Interviewer: A cysteine in a surface loop stands out at this site, lying against the binder's second helix. It belongs to our target, a 4Fe-4S ferredoxin iron-sulfur binding domain protein from Bacillota, and the binder is a 63-residue miniprotein.

The target sequence is MQKQLGFLVDLGKCVGCRGCEVACSNKHQLDHLQYRRIMNINKENQVLGFLSLACNHCINPECIRVCKEKCFYKRRDGVVLYNSQRCNGCQRCIGACPFQAPKVNPRTKKISKCDFCFEQLDQGLEPTCVASCIVGALQVIDIMQPIPVYAQEALPNFSITQFTKPSIRVILPRAPQCFWRKG

The starting binder is DREREILERALDKLEKALEKNKDFAKAFLASARYLIKMFPDEIVDIHKERIRKLIEKGKKALQ

Co-folded model of the target and the binder:
């Protein structure tokens, strides 16, 4: 059966603590760039929730489509990986990705992005961002399997992303969350 | 009351997470400090000693 790994993000559970950002940056030795970041989702001057977002390892990845050097490839489990050896640094993938998930690595001047922590994944371990989530808001899923009730494909703050078929599902909170200090 | 419940639950989870997995101490320490910044001072003050001990425990785990 075809497998397509992705993330389930429960915006109602997420508290915006940014542990997933720090864990990802620490694991990947990132300096001045981020793969995973927390986005504030606002509605009518209130914080509705928080969306933890990185590369969505899409079914129809634009990064693969536009890369003339063929640096990106898709594994049988759906994880999209990047091989820097062929990269010429043109950055077409950044502009083509509706999530701008590929980033310029300041040390190599080449592209880098979330790799699903594939080495940990292949050892039966969770990606570091999932393992560090204290509230269980971020989980690995296979979108070819049944997804939880109320999970949806449409992402808040993204209007034209379905054409890539991103491997992410979200659960919106039932009520806006208010945080007195910038939430 | 919602902010108070959210902070209390987050602190409960963070304390347990730090005890279970010190490999993520850097991430959990950052989470504790960011939670302090997110909530009103009067809510944070209810838990100030708890938060202080959590930060110290996280710093120790980094050693």
């Amino acid at each position: 059966m075809q497998k397509q790994l992705g993330f389930l993000v429960d915006l109602g559970k997420c508290v915006g603590c940014r542990g997933c950002e720090v864990a990802c940056s620490n694991k990947h030795q990132l300096d001045h760039l981020q793969y995973r970041r927390i986005m504030n989702i606002n509605k009518e001057n209130q914080v509705l929730g928080f969306l933890s977002l990185a590369c969505n390892h899409c079914i129809n990845p634009e990064c693969i489509r536009v890369c003339k050097e063929k640096c990106f490839y898709k594994r049988r489990d759906g994880v999209v990986l990047y091989n820097s050896q062929r990269c010429n640094g043109c950055q077409r993938c950044i502009g083509a990705c509706p999530f701008q998930a590929p980033k310029v690595n300041p040390r190599t001047k080449k592209i880098s992005k979330c790799d699903f922590c594939f080495e940990q994944l292949d050892q039966g371990l969770e990606p570091t961002c999932v393992a560090s989530c204290i509230v269980g808001a971020l989980q690995v899923i296979d979108i070819m399997q049944p997804i939880p009730v109320y999970a949806q494909e449409a992402l808040p703050n993204f209007s034209i992303t379905q054409f890539t078929k991103p491997s992410i599902r979200v659960i919106l909170p039932r009520a806006p969350q208010c945080f007195w200090r910038k939430g | 009351d919602r902010e108070r419940e959210i902070l209390e639950r987050a602190l409960d989870k963070l304390e347990k997470a730090l005890e279970k997995n010190k490999d993520f101490a850097k991430a959990f320490l950052a989470s504790a400090r960011y939670l302090i910044k997110m909530f009103p001072d009067e809510i944070v003050d209810i838990h100030k000693e708890r938060i202080r001990k959590l930060i110290e425990k996280g710093k120790k785990a980094l050693q």

How do they meet?

Designer: All structures and outcomes here are computed, and none is backed by experiment. The binder's helix 2 runs past that cysteine, Cys17, and reaches the target's Val22 and Ser132. Helix 1 rests on the target's Ile134 and Phe179.

Interviewer: The first round is Tyr34→Phe, in the binder's helix 2. What happens?

Designer: This is expected to be a much weaker binder. Tyr34 lies against the target's Cys17 and Arg18, while the variant has no reliable placement. Only a hydroxyl is removed, which suggests that a polar group matters here.

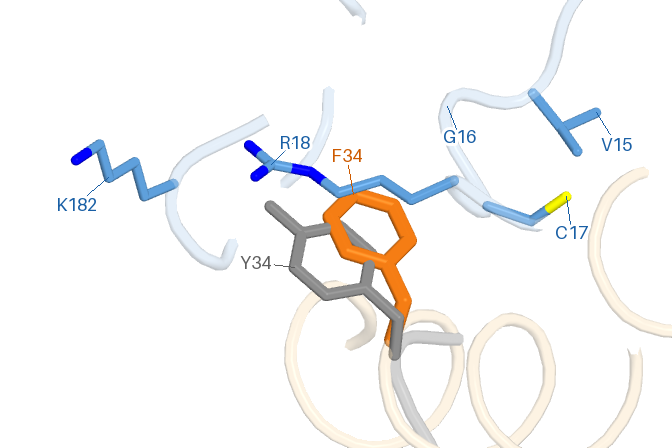
Tyr34→Phe overlaid on the earlier pose, with the old side chain gray, the new one orange, and target residues including Cys17 and Arg18 blue. Here and below, any dashes link polar atoms that lie close in one sampled model; the description keeps to bonds found in a majority of the models.

Interviewer: What about Phe28→Tyr, earlier in that helix?

Designer: On the starting design, it gives what is expected to be a far weaker binder. Phe28 sits against the target's Ser132 and Ile134. With tyrosine the docking is uncertain, so the contacts don't reveal why the added hydroxyl is costly in this sequence.

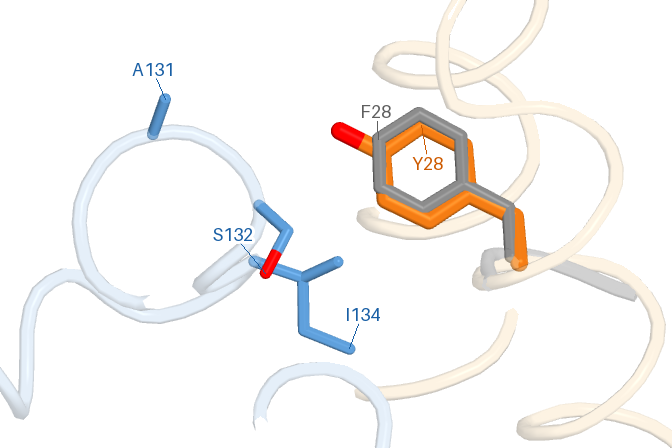
Phe28→Tyr beside the target's Ala131, Ser132 and Ile134.

Interviewer: And Glu3→Ala, in helix 1?

Designer: Expect a much weaker binder. Glu3 only grazes the target's Trp180, yet the alanine variant cannot be placed with confidence. So faint a contact doesn't explain the loss, though the charge may matter to the binder itself.

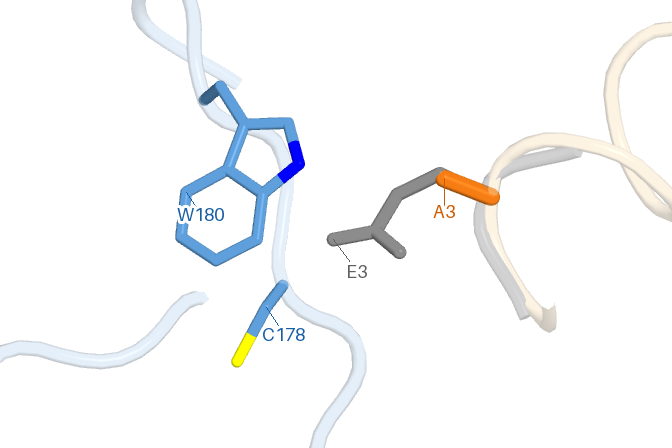
Glu3→Ala overlaid on the earlier pose, near the target's Cys178 and Trp180.

Interviewer: How does Tyr34→Asn fare?

Designer: It is expected to be a stronger binder, and it becomes the current lead. Asn34 keeps tyrosine's contacts with the target's Cys17 and Arg18 and adds a hydrogen bond to the Cys17 backbone. Loops often leave backbone groups available, and a short amide seems well placed to meet one. That also fits the result for phenylalanine, which has no polar group to offer.

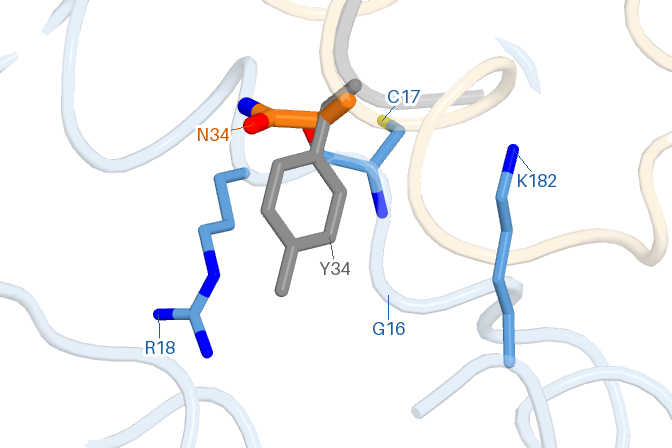
Tyr34→Asn with the target's Gly16, Cys17, Arg18 and Lys182.

Interviewer: With Asn34 carried forward, what does Arg2→Tyr do at the start of helix 1?

Designer: Predicted binding is about the same, so the current lead stays. Arg2 has no consistent contact with the target, and tyrosine just brushes its Gln177. The position is probably too peripheral for this swap to matter.

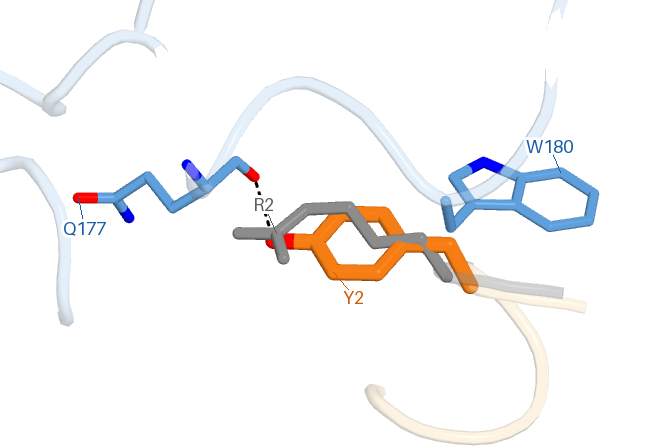
Arg2→Tyr near the target's Gln177 and Trp180.

Interviewer: What comes of Ser31→Glu, in the middle of helix 2?

Designer: A far weaker binder is expected. Ser31 nestles against the target's Cys17, and no dependable complex emerges with glutamate. A longer, charged side chain may not fit where the helix comes so close to the loop.

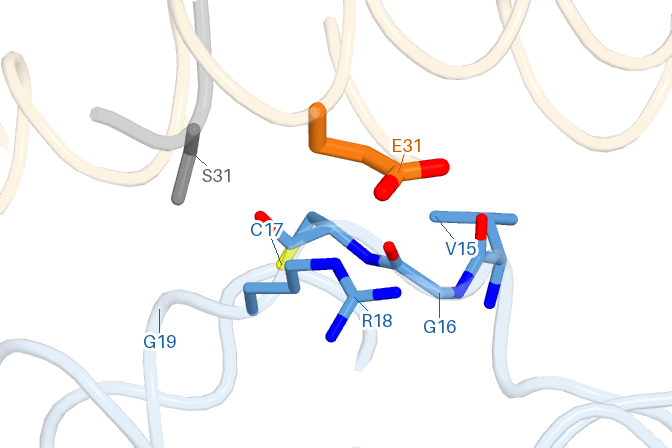
Ser31→Glu beside the target's stretch from Val15 to Gly19.

Interviewer: And Leu35→Tyr, one turn along?

Designer: That variant is expected to be a much weaker binder too. Leu35 touches the target's Cys17, whereas the tyrosine version has no clear docking position. The ring may be too bulky, or its hydroxyl too polar, for the place leucine fills.

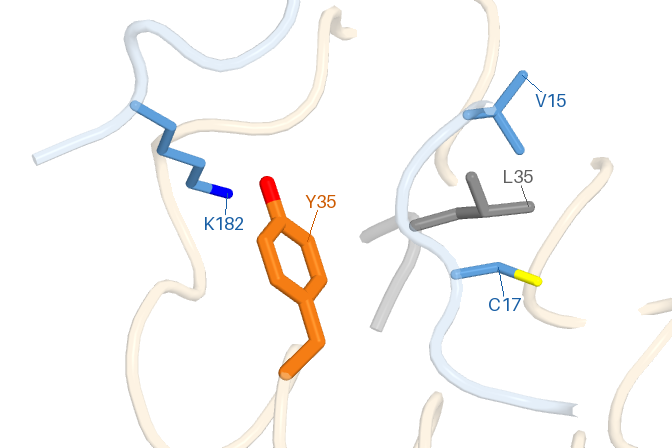
Leu35→Tyr overlaid on the earlier pose, with the target's Val15, Cys17 and Lys182.

Interviewer: What about its neighbour in the helix, with Ile36→Glu?

Designer: The prediction is for a far weaker binder. Ile36 makes only glancing contact with the target's Lys182, and the variant's placement is unresolved. The interface offers little explanation, but replacing a hydrophobic side chain with a charge could disturb the binder's own packing.

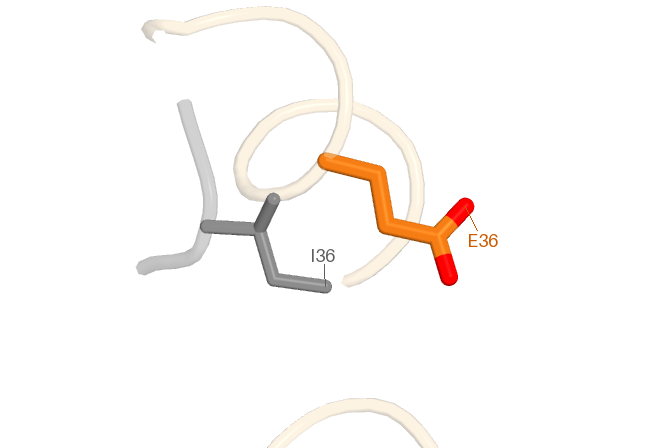
Ile36→Glu overlaid on the earlier pose, with no target residue close enough to draw.

Interviewer: Back in helix 1, how does Ile6→Lys turn out?

Designer: It is expected to be a much weaker binder. Ile6 rests on the target's Phe179, and with lysine there is no trustworthy arrangement. A flexible, charged side chain is probably a poor substitute for isoleucine's compact hydrocarbon against that ring.

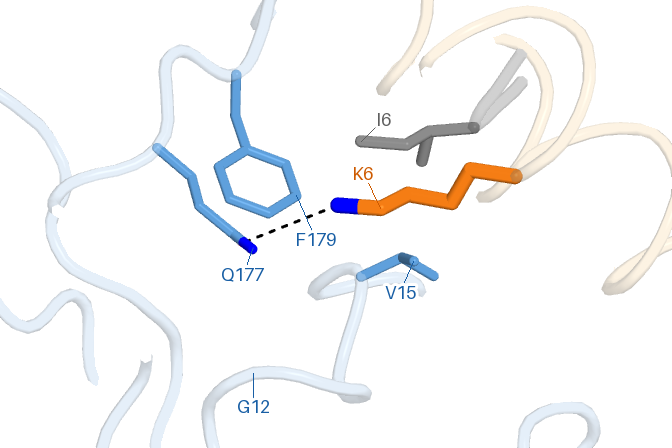
Ile6→Lys with the target's Gly12, Val15, Gln177 and Phe179.

Interviewer: This round is Ser31→Val. What is the result?

Designer: Again, the expectation is a far weaker binder. Serine fits against the target's Cys17, but the valine variant can't be positioned reliably. Valine is uncharged, so charge alone cannot account for both swaps here. It and glutamate are each larger than serine and lack its hydroxyl, and either difference could be responsible.

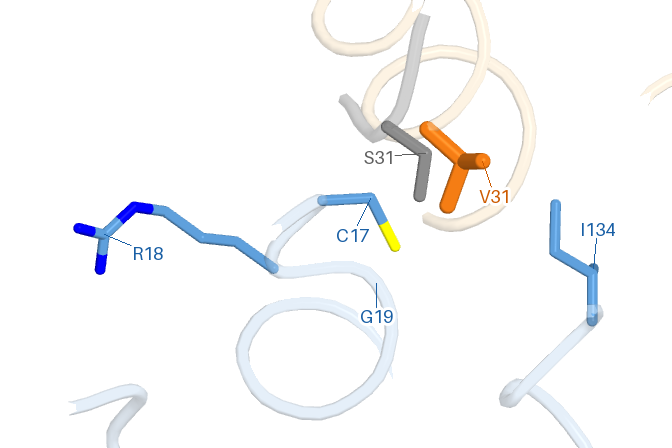
Ser31→Val among the target's Cys17, Arg18, Gly19 and Ile134.

Interviewer: And Ile6→Glu?

Designer: A much weaker binder is predicted. Where isoleucine meets the target's Phe179, glutamate leaves the docking in doubt. Since both charges fare badly, the likely problem is the loss of hydrophobic contact.

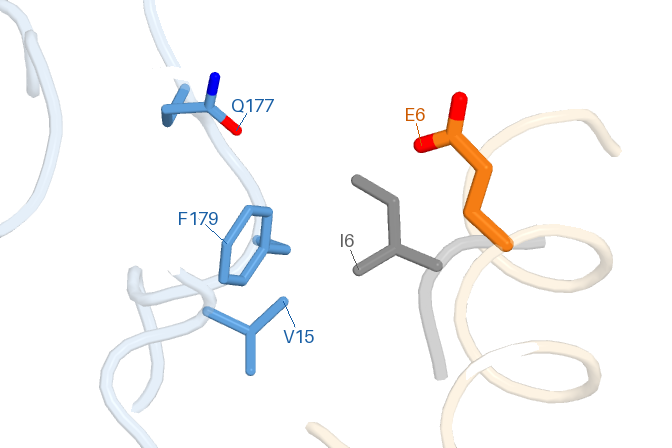
Ile6→Glu overlaid on the earlier pose, near the target's Val15, Gln177 and Phe179.

Interviewer: What does Ala30→Met do in helix 2?

Designer: It is expected to make a far weaker binder. Ala30's methyl group meets Val22 on a target helix, and the methionine variant has no convincing fit. The helices may sit too close together to admit a long side chain.

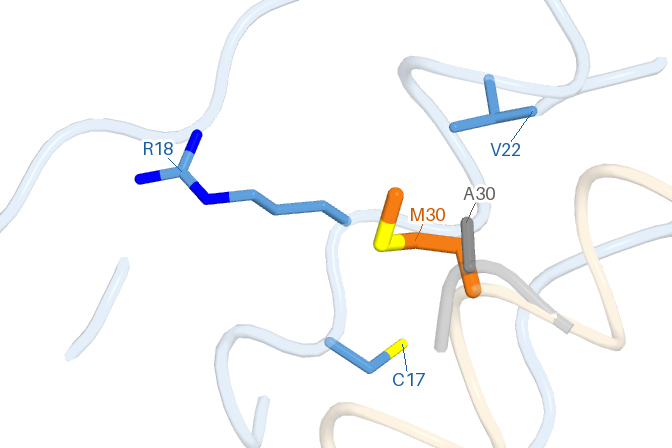
Ala30→Met beside the target's Cys17, Arg18 and Val22.

Interviewer: How about Pro40→Trp, in the loop after helix 2?

Designer: Expect a much weaker binder than the current lead. Pro40 only skims the target's Lys182, which doesn't explain why the complex becomes uncertain with tryptophan. Proline restricts the backbone, so it may help shape the turn into helix 3.

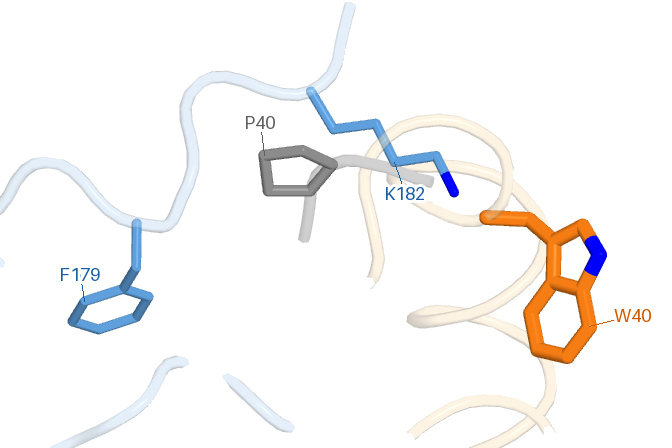
Pro40→Trp overlaid on the earlier pose, with the target's Phe179 and Lys182.

Interviewer: And Leu14→Met, in helix 1?

Designer: This one is expected to be a far weaker binder. Methionine touches the target's Ile134 as leucine does, but other contacts shift. The binder's Ala10 now reaches Ile134 too, and its Lys13 gains a hydrogen bond to the target's Cys133 backbone while leaving Val135. The binder's Asn34 also loses touch with the target's Arg18. These mixed changes don't clearly account for so large a drop.

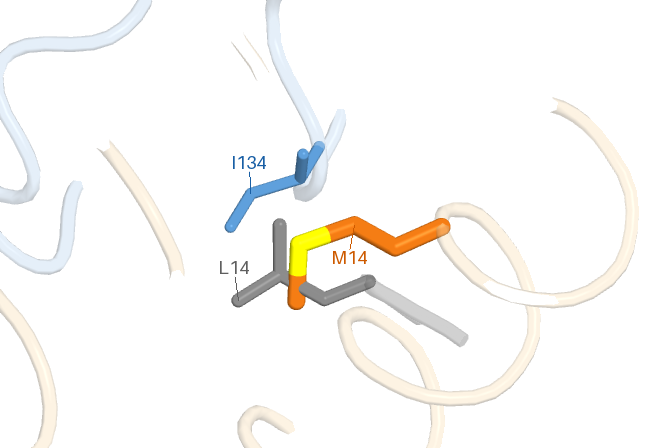
Leu14→Met against the target's Ile134.

Interviewer: What happens with Phe28→Tyr on the current lead?

Designer: Here it is expected to be a stronger binder, and the swap is kept. Tyr28 preserves phenylalanine's contacts with the target's Ser132 and Ile134 and adds a hydrogen bond to the Ser132 backbone, which plausibly helps. The only difference from the second round is Asn34 in place of Tyr34. Perhaps the smaller residue lets helix 2 settle so that the hydroxyl can be accommodated.

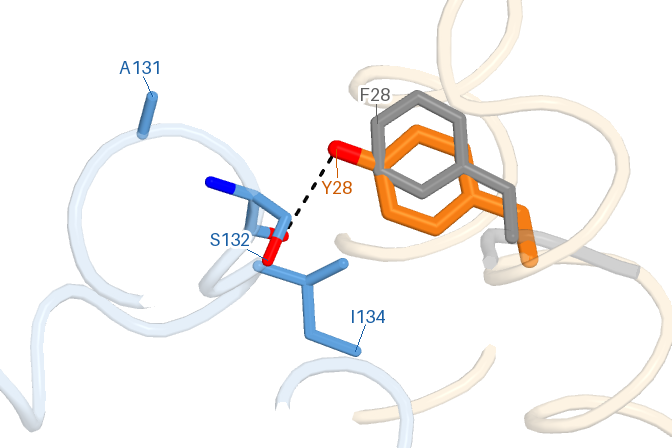
Phe28→Tyr with the target's Ala131, Ser132 and Ile134.

Interviewer: With Tyr28 and Asn34 in place, what about Met38→Arg, at the end of helix 2?

Designer: A much stronger binder is expected, and it takes over as the current lead. Met38 touches the target's Gly16 and Phe50 and shares a backbone-to-backbone hydrogen bond with its Arg181. Arginine keeps all of that. It adds hydrogen bonds to the target's Asn40 and to the backbones of Gly16, Arg181 and Lys182, and it lies against Trp180 and Gly183.

Its long reach and several hydrogen bond donors seem to tie the target's cysteine loop to its C-terminal tail, outweighing the like charge of the target's nearby Arg18. Elsewhere, the binder's Leu35 and Pro40 gain contacts with the target's Val15 and Phe179, respectively. Hydrogen bonds from the binder's Tyr28 and Ser31 to the target's backbone, at Ser132 and Gly19, are lost.

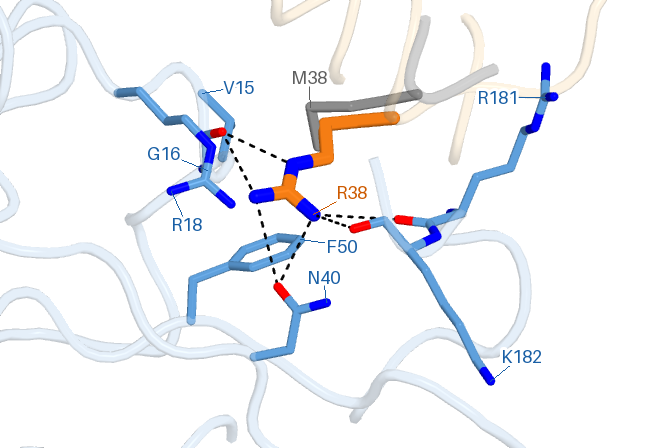
Met38→Arg among target residues including Gly16, Arg18, Asn40, Phe50, Arg181 and Lys182.

Interviewer: Which design comes out best overall?

Designer: The one combining Tyr34→Asn, Phe28→Tyr and Met38→Arg. It is expected to be a far stronger binder than the start, and its interface is predicted with confidence.

Its sequence is DREREILERALDKLEKALEKNKDFAKAYLASARNLIKRFPDEIVDIHKERIRKLIEKGKKALQ

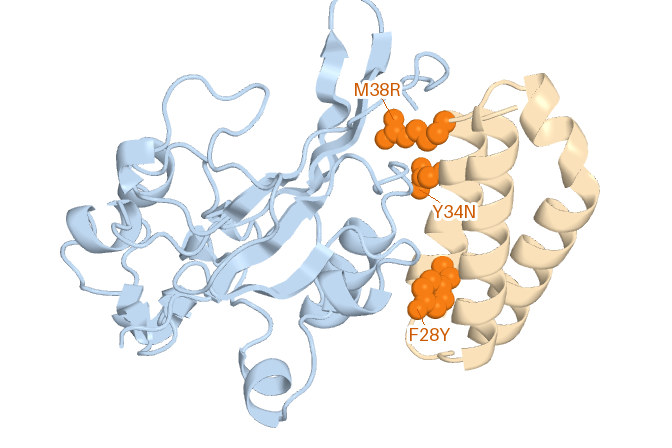
The final complex, with the target pale blue, the binder pale orange, and side chains that differ from the start as orange spheres.

Interviewer: So what does this target want from a binder?

Designer: The predictions favor polar side chains that reach the backbone of its loops, above all arginine at binder position 38, along with asparagine at 34. Tyrosine is favored at 28 with Asn34 present but not with Tyr34, although its hydrogen bond is absent from the final complex.

Around these, they favor keeping hydrophobic contacts: the binder's Ile6 on the target's Phe179, its Leu14 on Ile134, and its Leu35 on Val15 and Cys17. The binder's Phe24 against the target's Thr128, Ala131 and Ser132, and its Asp41 salt bridge to Arg181, also belong to the modelled interface, though no swap tests them.

They favor small residues at binder positions 30 and 31, and retaining Glu3, Ile36 and Pro40. The choices they count against are extra bulk at 30 or 31, either charge at 6, methionine at 14, phenylalanine at 34 and tyrosine at 35.